Engineer: The target is a DUF1834 family protein from Saccharibacter.

Target sequence: MAQGDRYAANRTTTNIQLTPTEPQIMKALGDWLETVLPSGWVVLQAQQNRATPPLPPFALMQIISRKRKATNSREYHDQSVTIIQSLIMSIQVTLYGTGAGDGAVQLNTAWRDHDAVAFFRDVLPEAAPLYGSEPRQHPFTTAEKQYEDTWSLDLALHVNSRITRPVESAKELTMTAESADKLLTKTETLS

Starting minibinder sequence: MTLEIAKDNLALLKEIYLEEKDEDPDAEEQFFSGFRNVMWYVFGDLSEEEFQAEYDRHMAWLEAQ

Predicted structure:
Amino acid sequence: MAQGDRYAANRTTTNIQLTPTEPQIMKALGDWLETVLPSGWVVLQAQQNRATPPLPPFALMQIISRKRKATNSREYHDQSVTIIQSLIMSIQVTLYGTGAGDGAVQLNTAWRDHDAVAFFRDVLPEAAPLYGSEPRQHPFTTAEKQYEDTWSLDLALHVNSRITRPVESAKELTMTAESADKLLTKTETLS
Amino acid sequence: MTLEIAKDNLALLKEIYLEEKDEDPDAEEQFFSGFRNVMWYVFGDLSEEEFQAEYDRHMAWLEAQ
């Protein structure tokens, strides 16, 4: 519930806070897939359950790789510091069932659209779409012989992994009056 | 996204582009999409003309490396 006395709860959660978590990332991506794919498509993360796969149509998300910047950066706030690592996640989406080819094209097209960036900015601002690979059709395998059509593509996400911790010393704080808006001019960013 | 984060994200995107441009045919598209995200996040309603002008400027710099 969003209400109740949360003053004391906030004070008891002063330890390191990690955002976004992998579940948060995969939920945001799954929710986005559901906005693009036709109704009736079930979206799952690979390796999430031990049950048999659902009947088509369904989509599986699988993390393929992460690539990260070696040097972290910092944001200073009044009573905390946030340590940020930029990384790129590559996630394979595999579509099973009738319409998988058209679905893959729809995902590839929508991933490159302003609306996908707006979705993530609204839902999970630490992440953003980068690009999608061209869709690829897969031949049937023994494990997949009940599925007539299988297509996949790779979606790349830029993720800022954040670790926020309390800062108890004024010596560790930076004045926020000189925030990003004043230090990042269009000329400096755009040149 | 704060100014420092935006600068670090842009720096990461440039590093990756320079590392991958000769090996990954999608390197420029990857940079374009990341650059667009940083610009949209930082400036919000940046016009397409303003965005394209800034993208071209940064790509020209990268191609000179």

Analyst: All structures and binding effects discussed here are inferred by computation, not measured.

Engineer: In the binder's second helix, Q30 rests against target Y131. Does Q30→F reduce the binder's affinity?

Analyst: Yes, it is predicted to reduce it. The variant has no reliable docked arrangement, so there are no contacts to explain why. A rigid aromatic ring may fit poorly where a flexible, polar glutamine sits. The starting sequence remains the template, meaning the best design so far, on which each replacement is made.

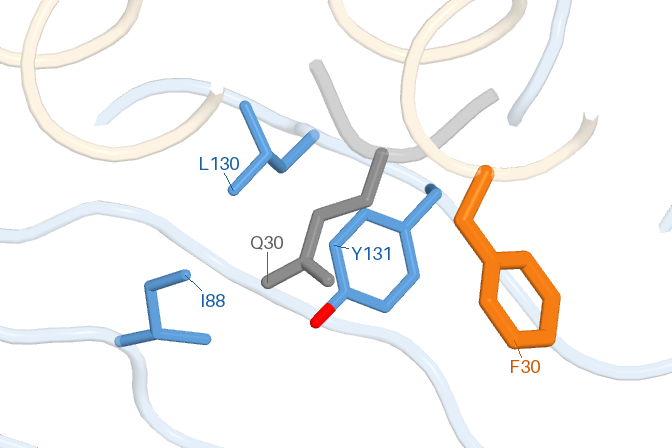
Q30→F beside target I88, L130 and Y131, with the old side chain gray, the new one orange and target residues blue. Dashes in these pictures mark polar contacts in a single prediction; the description keeps to bonds found in a majority of the models.

Engineer: On the same helix, N37 only grazes target V117 and A128. Is binding lost with N37→D?

Analyst: Yes, predicted binding declines, and the binder's placement becomes uncertain. Aspartate is about the size of asparagine but trades a hydrogen-bond donor for a negative charge, which probably suits this largely nonpolar patch poorly. N37 stays.

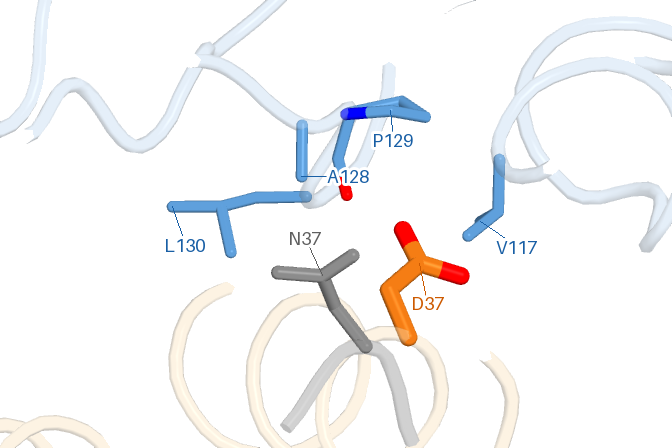
N37→D overlaid on the template's pose, near target V117, A128, P129 and L130.

Engineer: G34, also in helix 2, lightly touches target L130. Is the G34→Y design worse at binding than the template?

Analyst: Yes, it is computed to be worse, and no dependable complex emerges. Glycine lets a helix approach another surface closely, and there may be no room for a tyrosine ring. The template keeps G34.

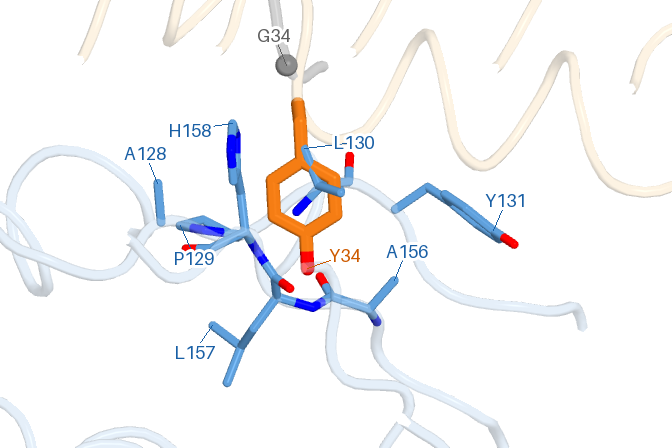
G34→Y overlaid on the template's pose, near target P129, L130, Y131 and H158.

Engineer: D26 in helix 2 has no lasting contact with the target. Is D26→N harmful or helpful?

Analyst: Neither, apparently: predicted binding is about the same. Asparagine finds no steady partner either, suggesting that the charge on this short side chain matters little. The template is unchanged.

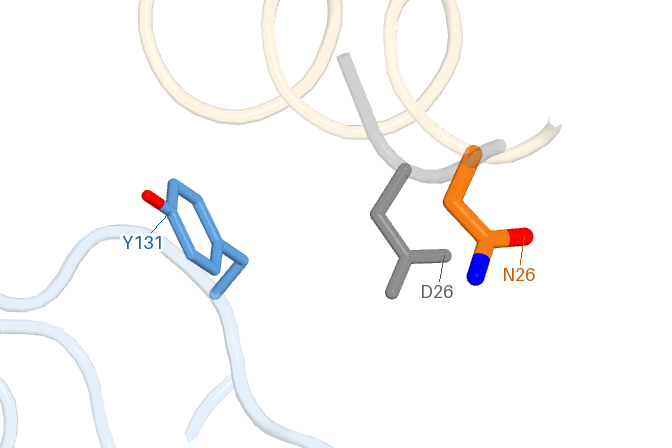
D26→N with target Y131.

Engineer: In the binder's first helix, K7 just brushes target L184. What's the likely effect of K7→Y?

Analyst: Likely no real change in modelled binding. The tyrosine and binder L10 both settle against target L190, and binder Y41 meets target P125. L190 lies at the end of the target chain, which may be too mobile to reward extra packing. The replacement is not kept.

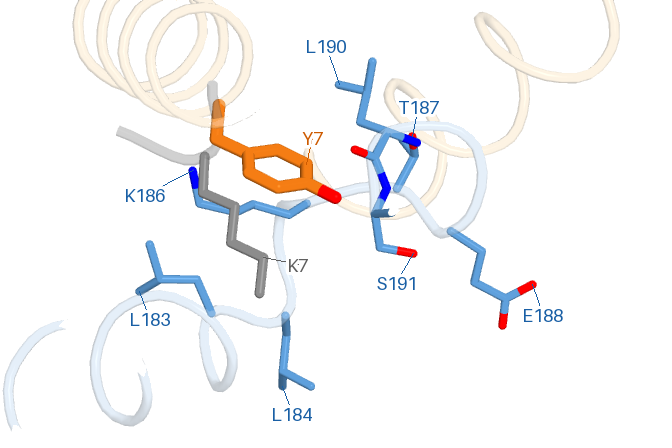
K7→Y near target L183, L184, T187 and L190.

Engineer: S33 in helix 2 hydrogen-bonds to the backbone of target L130. Would S33→D make the binder better?

Analyst: Probably, yes, according to the prediction. Aspartate forms a salt bridge with target R112 and lies against target Y131. Elsewhere, binder Y41 gains contact with target P125, while binder L12 loses target S86. Pairing with the positive arginine plausibly outweighs the serine's lost hydrogen bond. This design becomes the template.

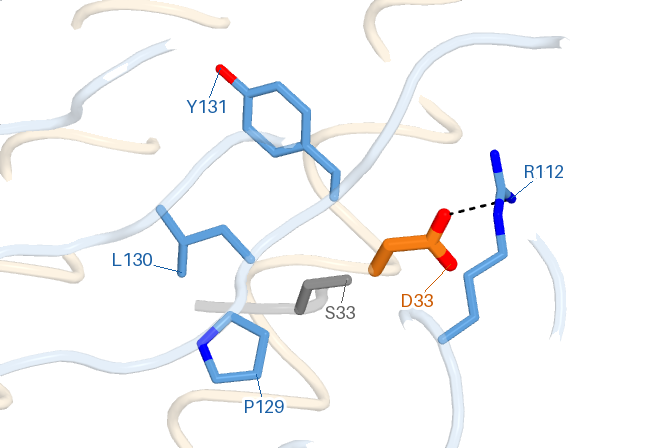
S33→D with target R112, P129, L130 and Y131.

Engineer: In this template, binder G34 makes a backbone-to-backbone hydrogen bond with target L130. Does G34→L reduce affinity?

Analyst: Yes, predicted affinity falls steeply, and the binder cannot be placed with confidence. That bond needs the two main chains close together, and leucine probably holds them apart. Crowding would account for the tyrosine result too. G34 stays.

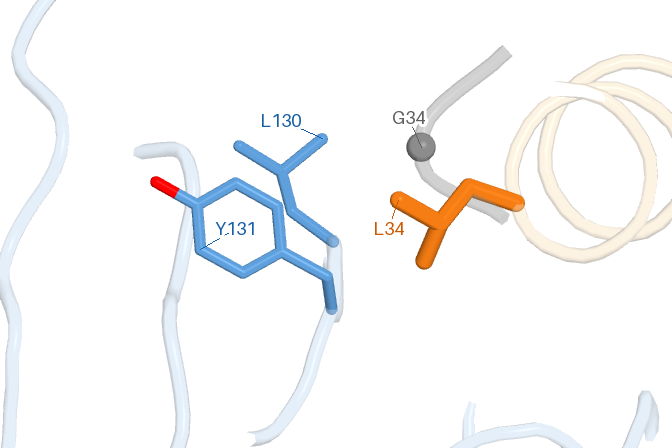
G34→L beside target L130 and Y131.

Engineer: Y41, late in helix 2, contacts target V117, R121, P125 and A128. Its backbone hydrogen-bonds to R121, and its side chain to the backbone of P125. Is binding lost with Y41→R?

Analyst: No, a gain is predicted. Arginine keeps the V117 and A128 contacts and the P125 bond, as a long side chain with a polar tip can. The binder also shifts: its L12 regains target S86, its I5 leaves target I84, and its N9 loses a hydrogen bond to target N160. These mixed changes don't clearly explain the gain. R41 joins D33 in the template.

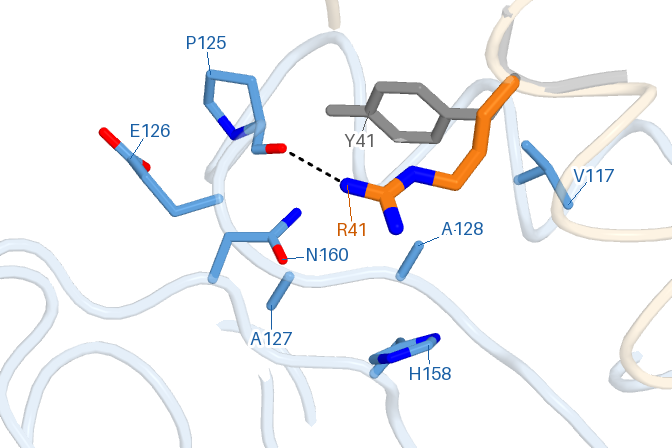
Y41→R near target V117, P125 and A128.

Engineer: R36 in helix 2 donates a hydrogen bond to the backbone of target R112. Does the R36→Q design bind worse than the template?

Analyst: Yes, far worse in the prediction, with no trustworthy binding geometry. Glutamine can donate hydrogen bonds too, but it is shorter and uncharged, so it may fail to reach or hold that backbone. R36 is retained.

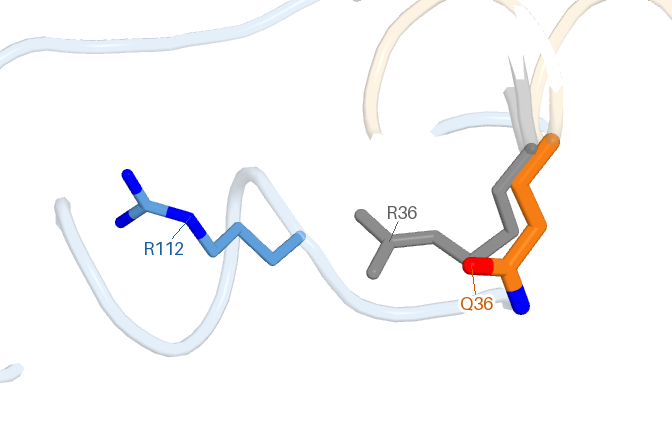
R36→Q with target R112.

Engineer: Binder Q30 still lies against target Y131. Is Q30→V harmful or helpful?

Analyst: Very harmful, the prediction suggests, and it leaves the docking unresolved. Valine is short, branches next to the backbone and favors helices less than glutamine does. Any of these could contribute. The template keeps Q30.

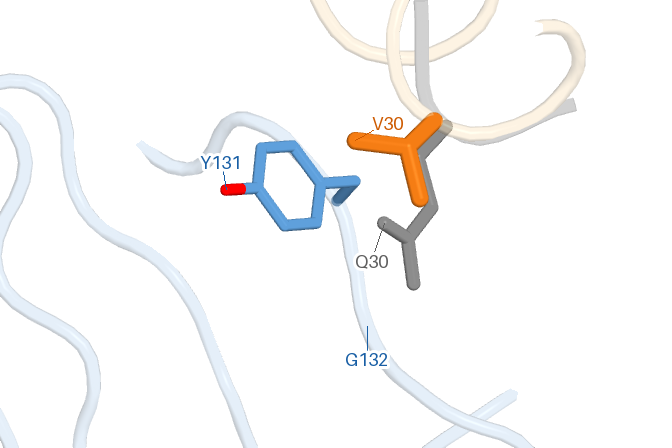
Q30→V beside target Y131 and G132.

Engineer: Binder D26 still has no steady partner on the target. What's the likely effect of D26→E?

Analyst: Likely a gain in computed binding. Glutamate touches target S133 and E134 and hydrogen-bonds to the E134 backbone, although this brings two negative charges close. Binder Q30 also gains a hydrogen bond to the backbone of target G132. Since asparagine makes no real difference here, the extra methylene's reach is the probable benefit. E26 enters the template.

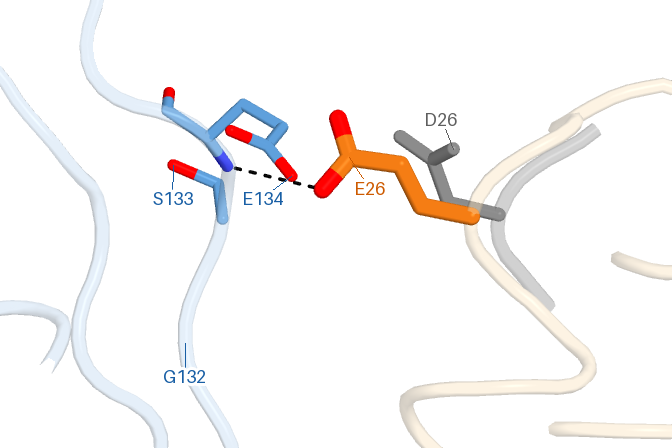
D26→E with target G132, S133 and E134.

Engineer: Now binder Q30 both touches target Y131 and bonds to the backbone of target G132. Would Q30→G make the binder better?

Analyst: Probably not; its predicted binding looks much worse, and no convincing complex forms. Glycine has no side chain to make either contact, and its flexibility may also loosen helix 2. Q30 stays.

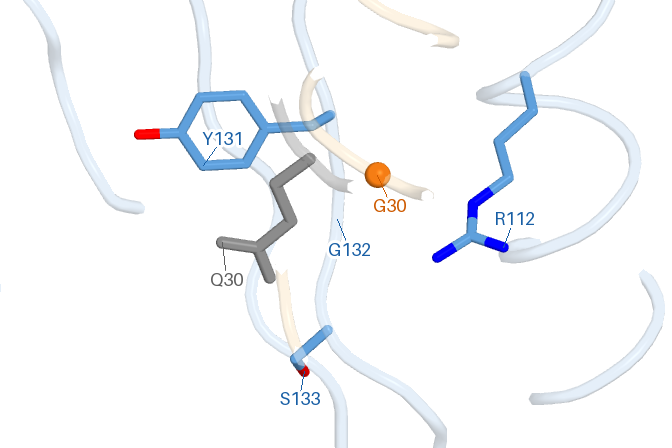
Q30→G near target R112, Y131, G132 and S133.

Engineer: T2, in the loop at the binder's start, makes no consistent target contact. Does T2→N reduce affinity?

Analyst: Yes, expected affinity drops. Asparagine makes no consistent contact either. Elsewhere, binder R36 loses its bond to target R112, binder L12 leaves target S86, and the salt bridge to target K67 passes from binder E19 to E20. The contacts don't show how position 2 would cause this. The template keeps T2.

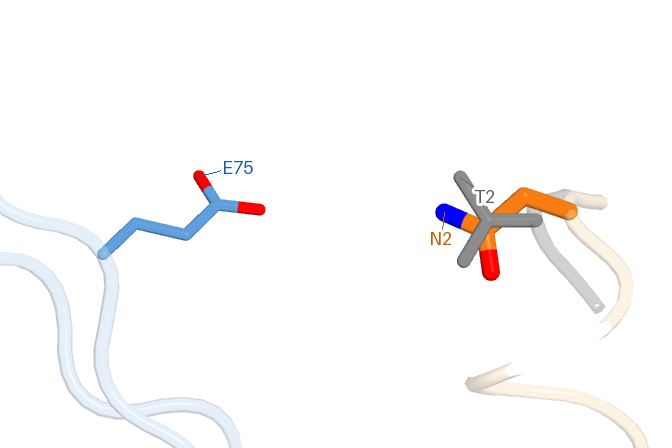
T2→N with target E75.

Engineer: In the current template, binder R41 rests only on target A128. Is binding lost with R41→Y?

Analyst: No, modelled binding improves. Tyrosine spreads across target V117, R121, P125 and A128 and bonds to the P125 backbone, while binder N9 recovers its bond to target N160. The opposite replacement is favored when the binder has D26, so the preference here seems to depend on context. With E26 present, arginine makes little contact, and the ring may fill the patch better. Y41 returns to the template.

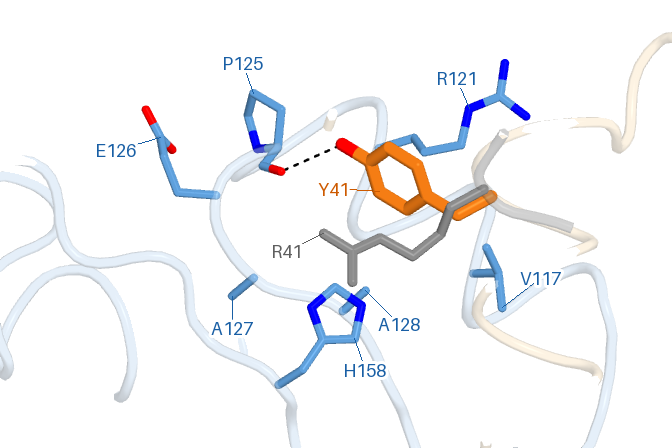
R41→Y near target V117, R121, P125 and A128.

Engineer: Binder Q30 retains its contact with target Y131 and its bond to target G132. Is the Q30→I design a worse binder than the template?

Analyst: Yes, it is predicted to be far worse, with no well-defined placement. Isoleucine offers nonpolar bulk but cannot hydrogen-bond through its side chain, and its branched shape may also fit badly. The replacement is dropped.

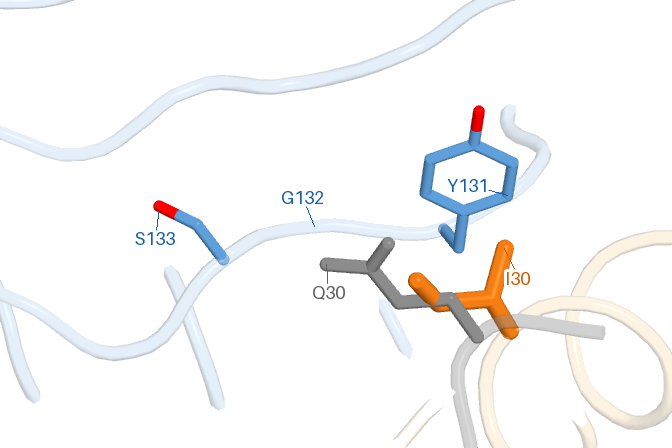
Q30→I overlaid on the template's pose, beside target Y131, G132 and S133.

Engineer: Starting from those same glutamine contacts, is Q30→V harmful or helpful in this template?

Analyst: Harmful, apparently, by a wide computed margin. Valine still touches target Y131, but the G132 bond is gone. Binder E26 loses its hold on target E134, and binder L12 loses target R68. Touching Y131 seems insufficient: glutamine's length and polar tip probably help seat this end of the helix. Q30 remains.

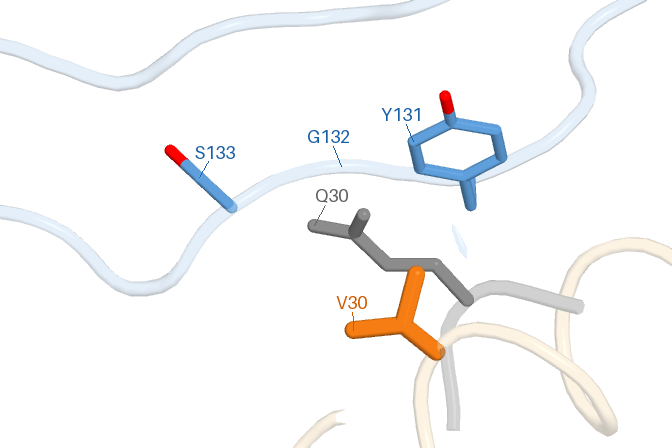
Q30→V with target Y131, G132 and S133.

Engineer: Binder N37 now nestles against target V117, P129 and L130, hydrogen-bonding to the backbones of the latter two. What's the likely effect of N37→M?

Analyst: Likely a large loss in predicted binding. Methionine touches all three plus target R112, but makes neither hydrogen bond. The binder shifts, losing contacts with target I84 and R68 and the bond to the target's E134 backbone. Binder E20 pairs with target K67 and binder D33 meets target Y131, while binder E4 approaches the like-charged target E75. Together with the aspartate result, this suggests the site needs an amide that both donates and accepts hydrogen bonds. N37 stays.

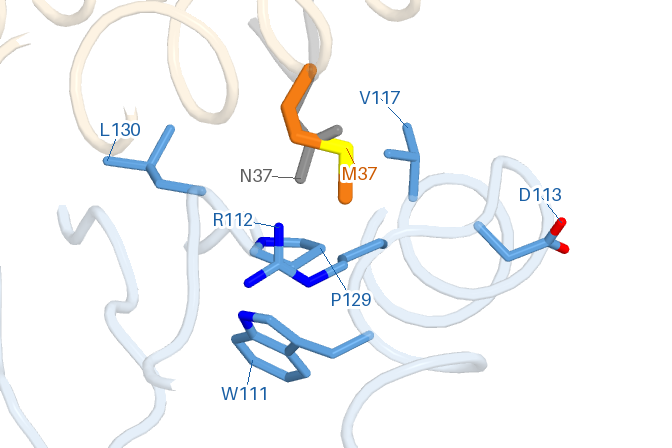
N37→M near target R112, V117, P129 and L130.

Engineer: N9 in helix 1 hydrogen-bonds to target S86 and N160 and leans on target H158. Would N9→L make the binder better?

Analyst: Probably not; it looks worse in the prediction. Leucine contacts target I88, L130 and H158 but gives up both hydrogen bonds. Binder D8 loses its bond to target S73, and binder L12 leaves target R68 and K69, though binder D33 gains target Y131. The added nonpolar contact apparently cannot replace the polar bonds that position helix 1. N9 is kept.

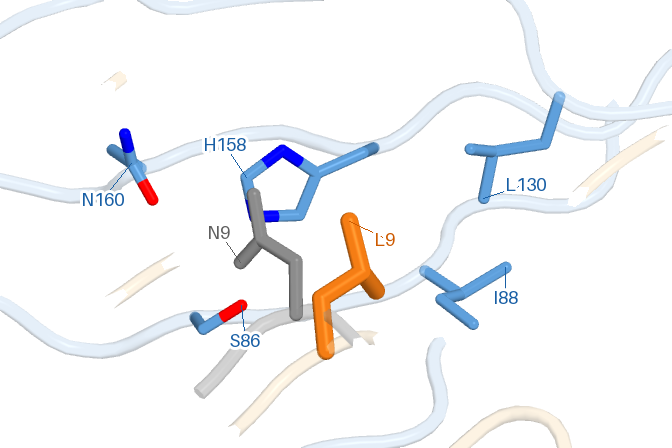
N9→L with target S86, I88, L130, H158 and N160.

Engineer: Which design is best overall?

Analyst: The one carrying D26→E/S33→D, with position 41 back at its starting tyrosine. It is predicted to bind far better than the start, and its interface is modelled with confidence.

Its sequence is: MTLEIAKDNLALLKEIYLEEKDEDPEAEEQFFDGFRNVMWYVFGDLSEEEFQAEYDRHMAWLEAQ

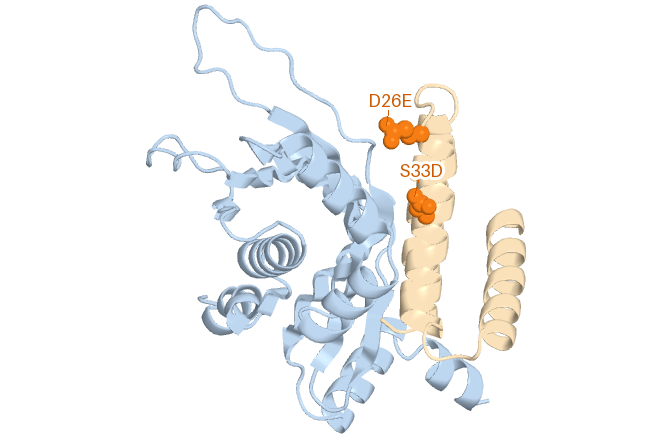
The whole complex, with the target pale blue, the binder pale orange and the side chains from D26→E/S33→D as orange spheres.

Engineer: What does this target want from a binder?

Analyst: The predictions favor a helix that lies close along the target's backbone from P129 to E134 and hydrogen-bonds to it. On the binder, that means glutamate for reach at 26, glutamine at 30, glycine for clearance at 34 and asparagine at 37. Target R112 is a second anchor, forming salt bridges with binder E29 and D33 and offering its backbone to binder R36.

Further along, binder W40 and Y41 cover the patch around target V117, with tyrosine favored over arginine at 41 once E26 is present. In helix 1, the predictions favor a polar N9. The modelled packing of binder I5, L12, L13 and I16 surrounds it, and binder D8 and E19 pair with target K69 and K67, though no replacement tests those residues or W40.

The predictions argue against bulk at binder position 34, nonpolar residues or glycine at 30, aspartate at 37 and a shorter, neutral side chain at 36. They also disfavor trading the amides at 9 and 37 for hydrophobic side chains, even when those add packing.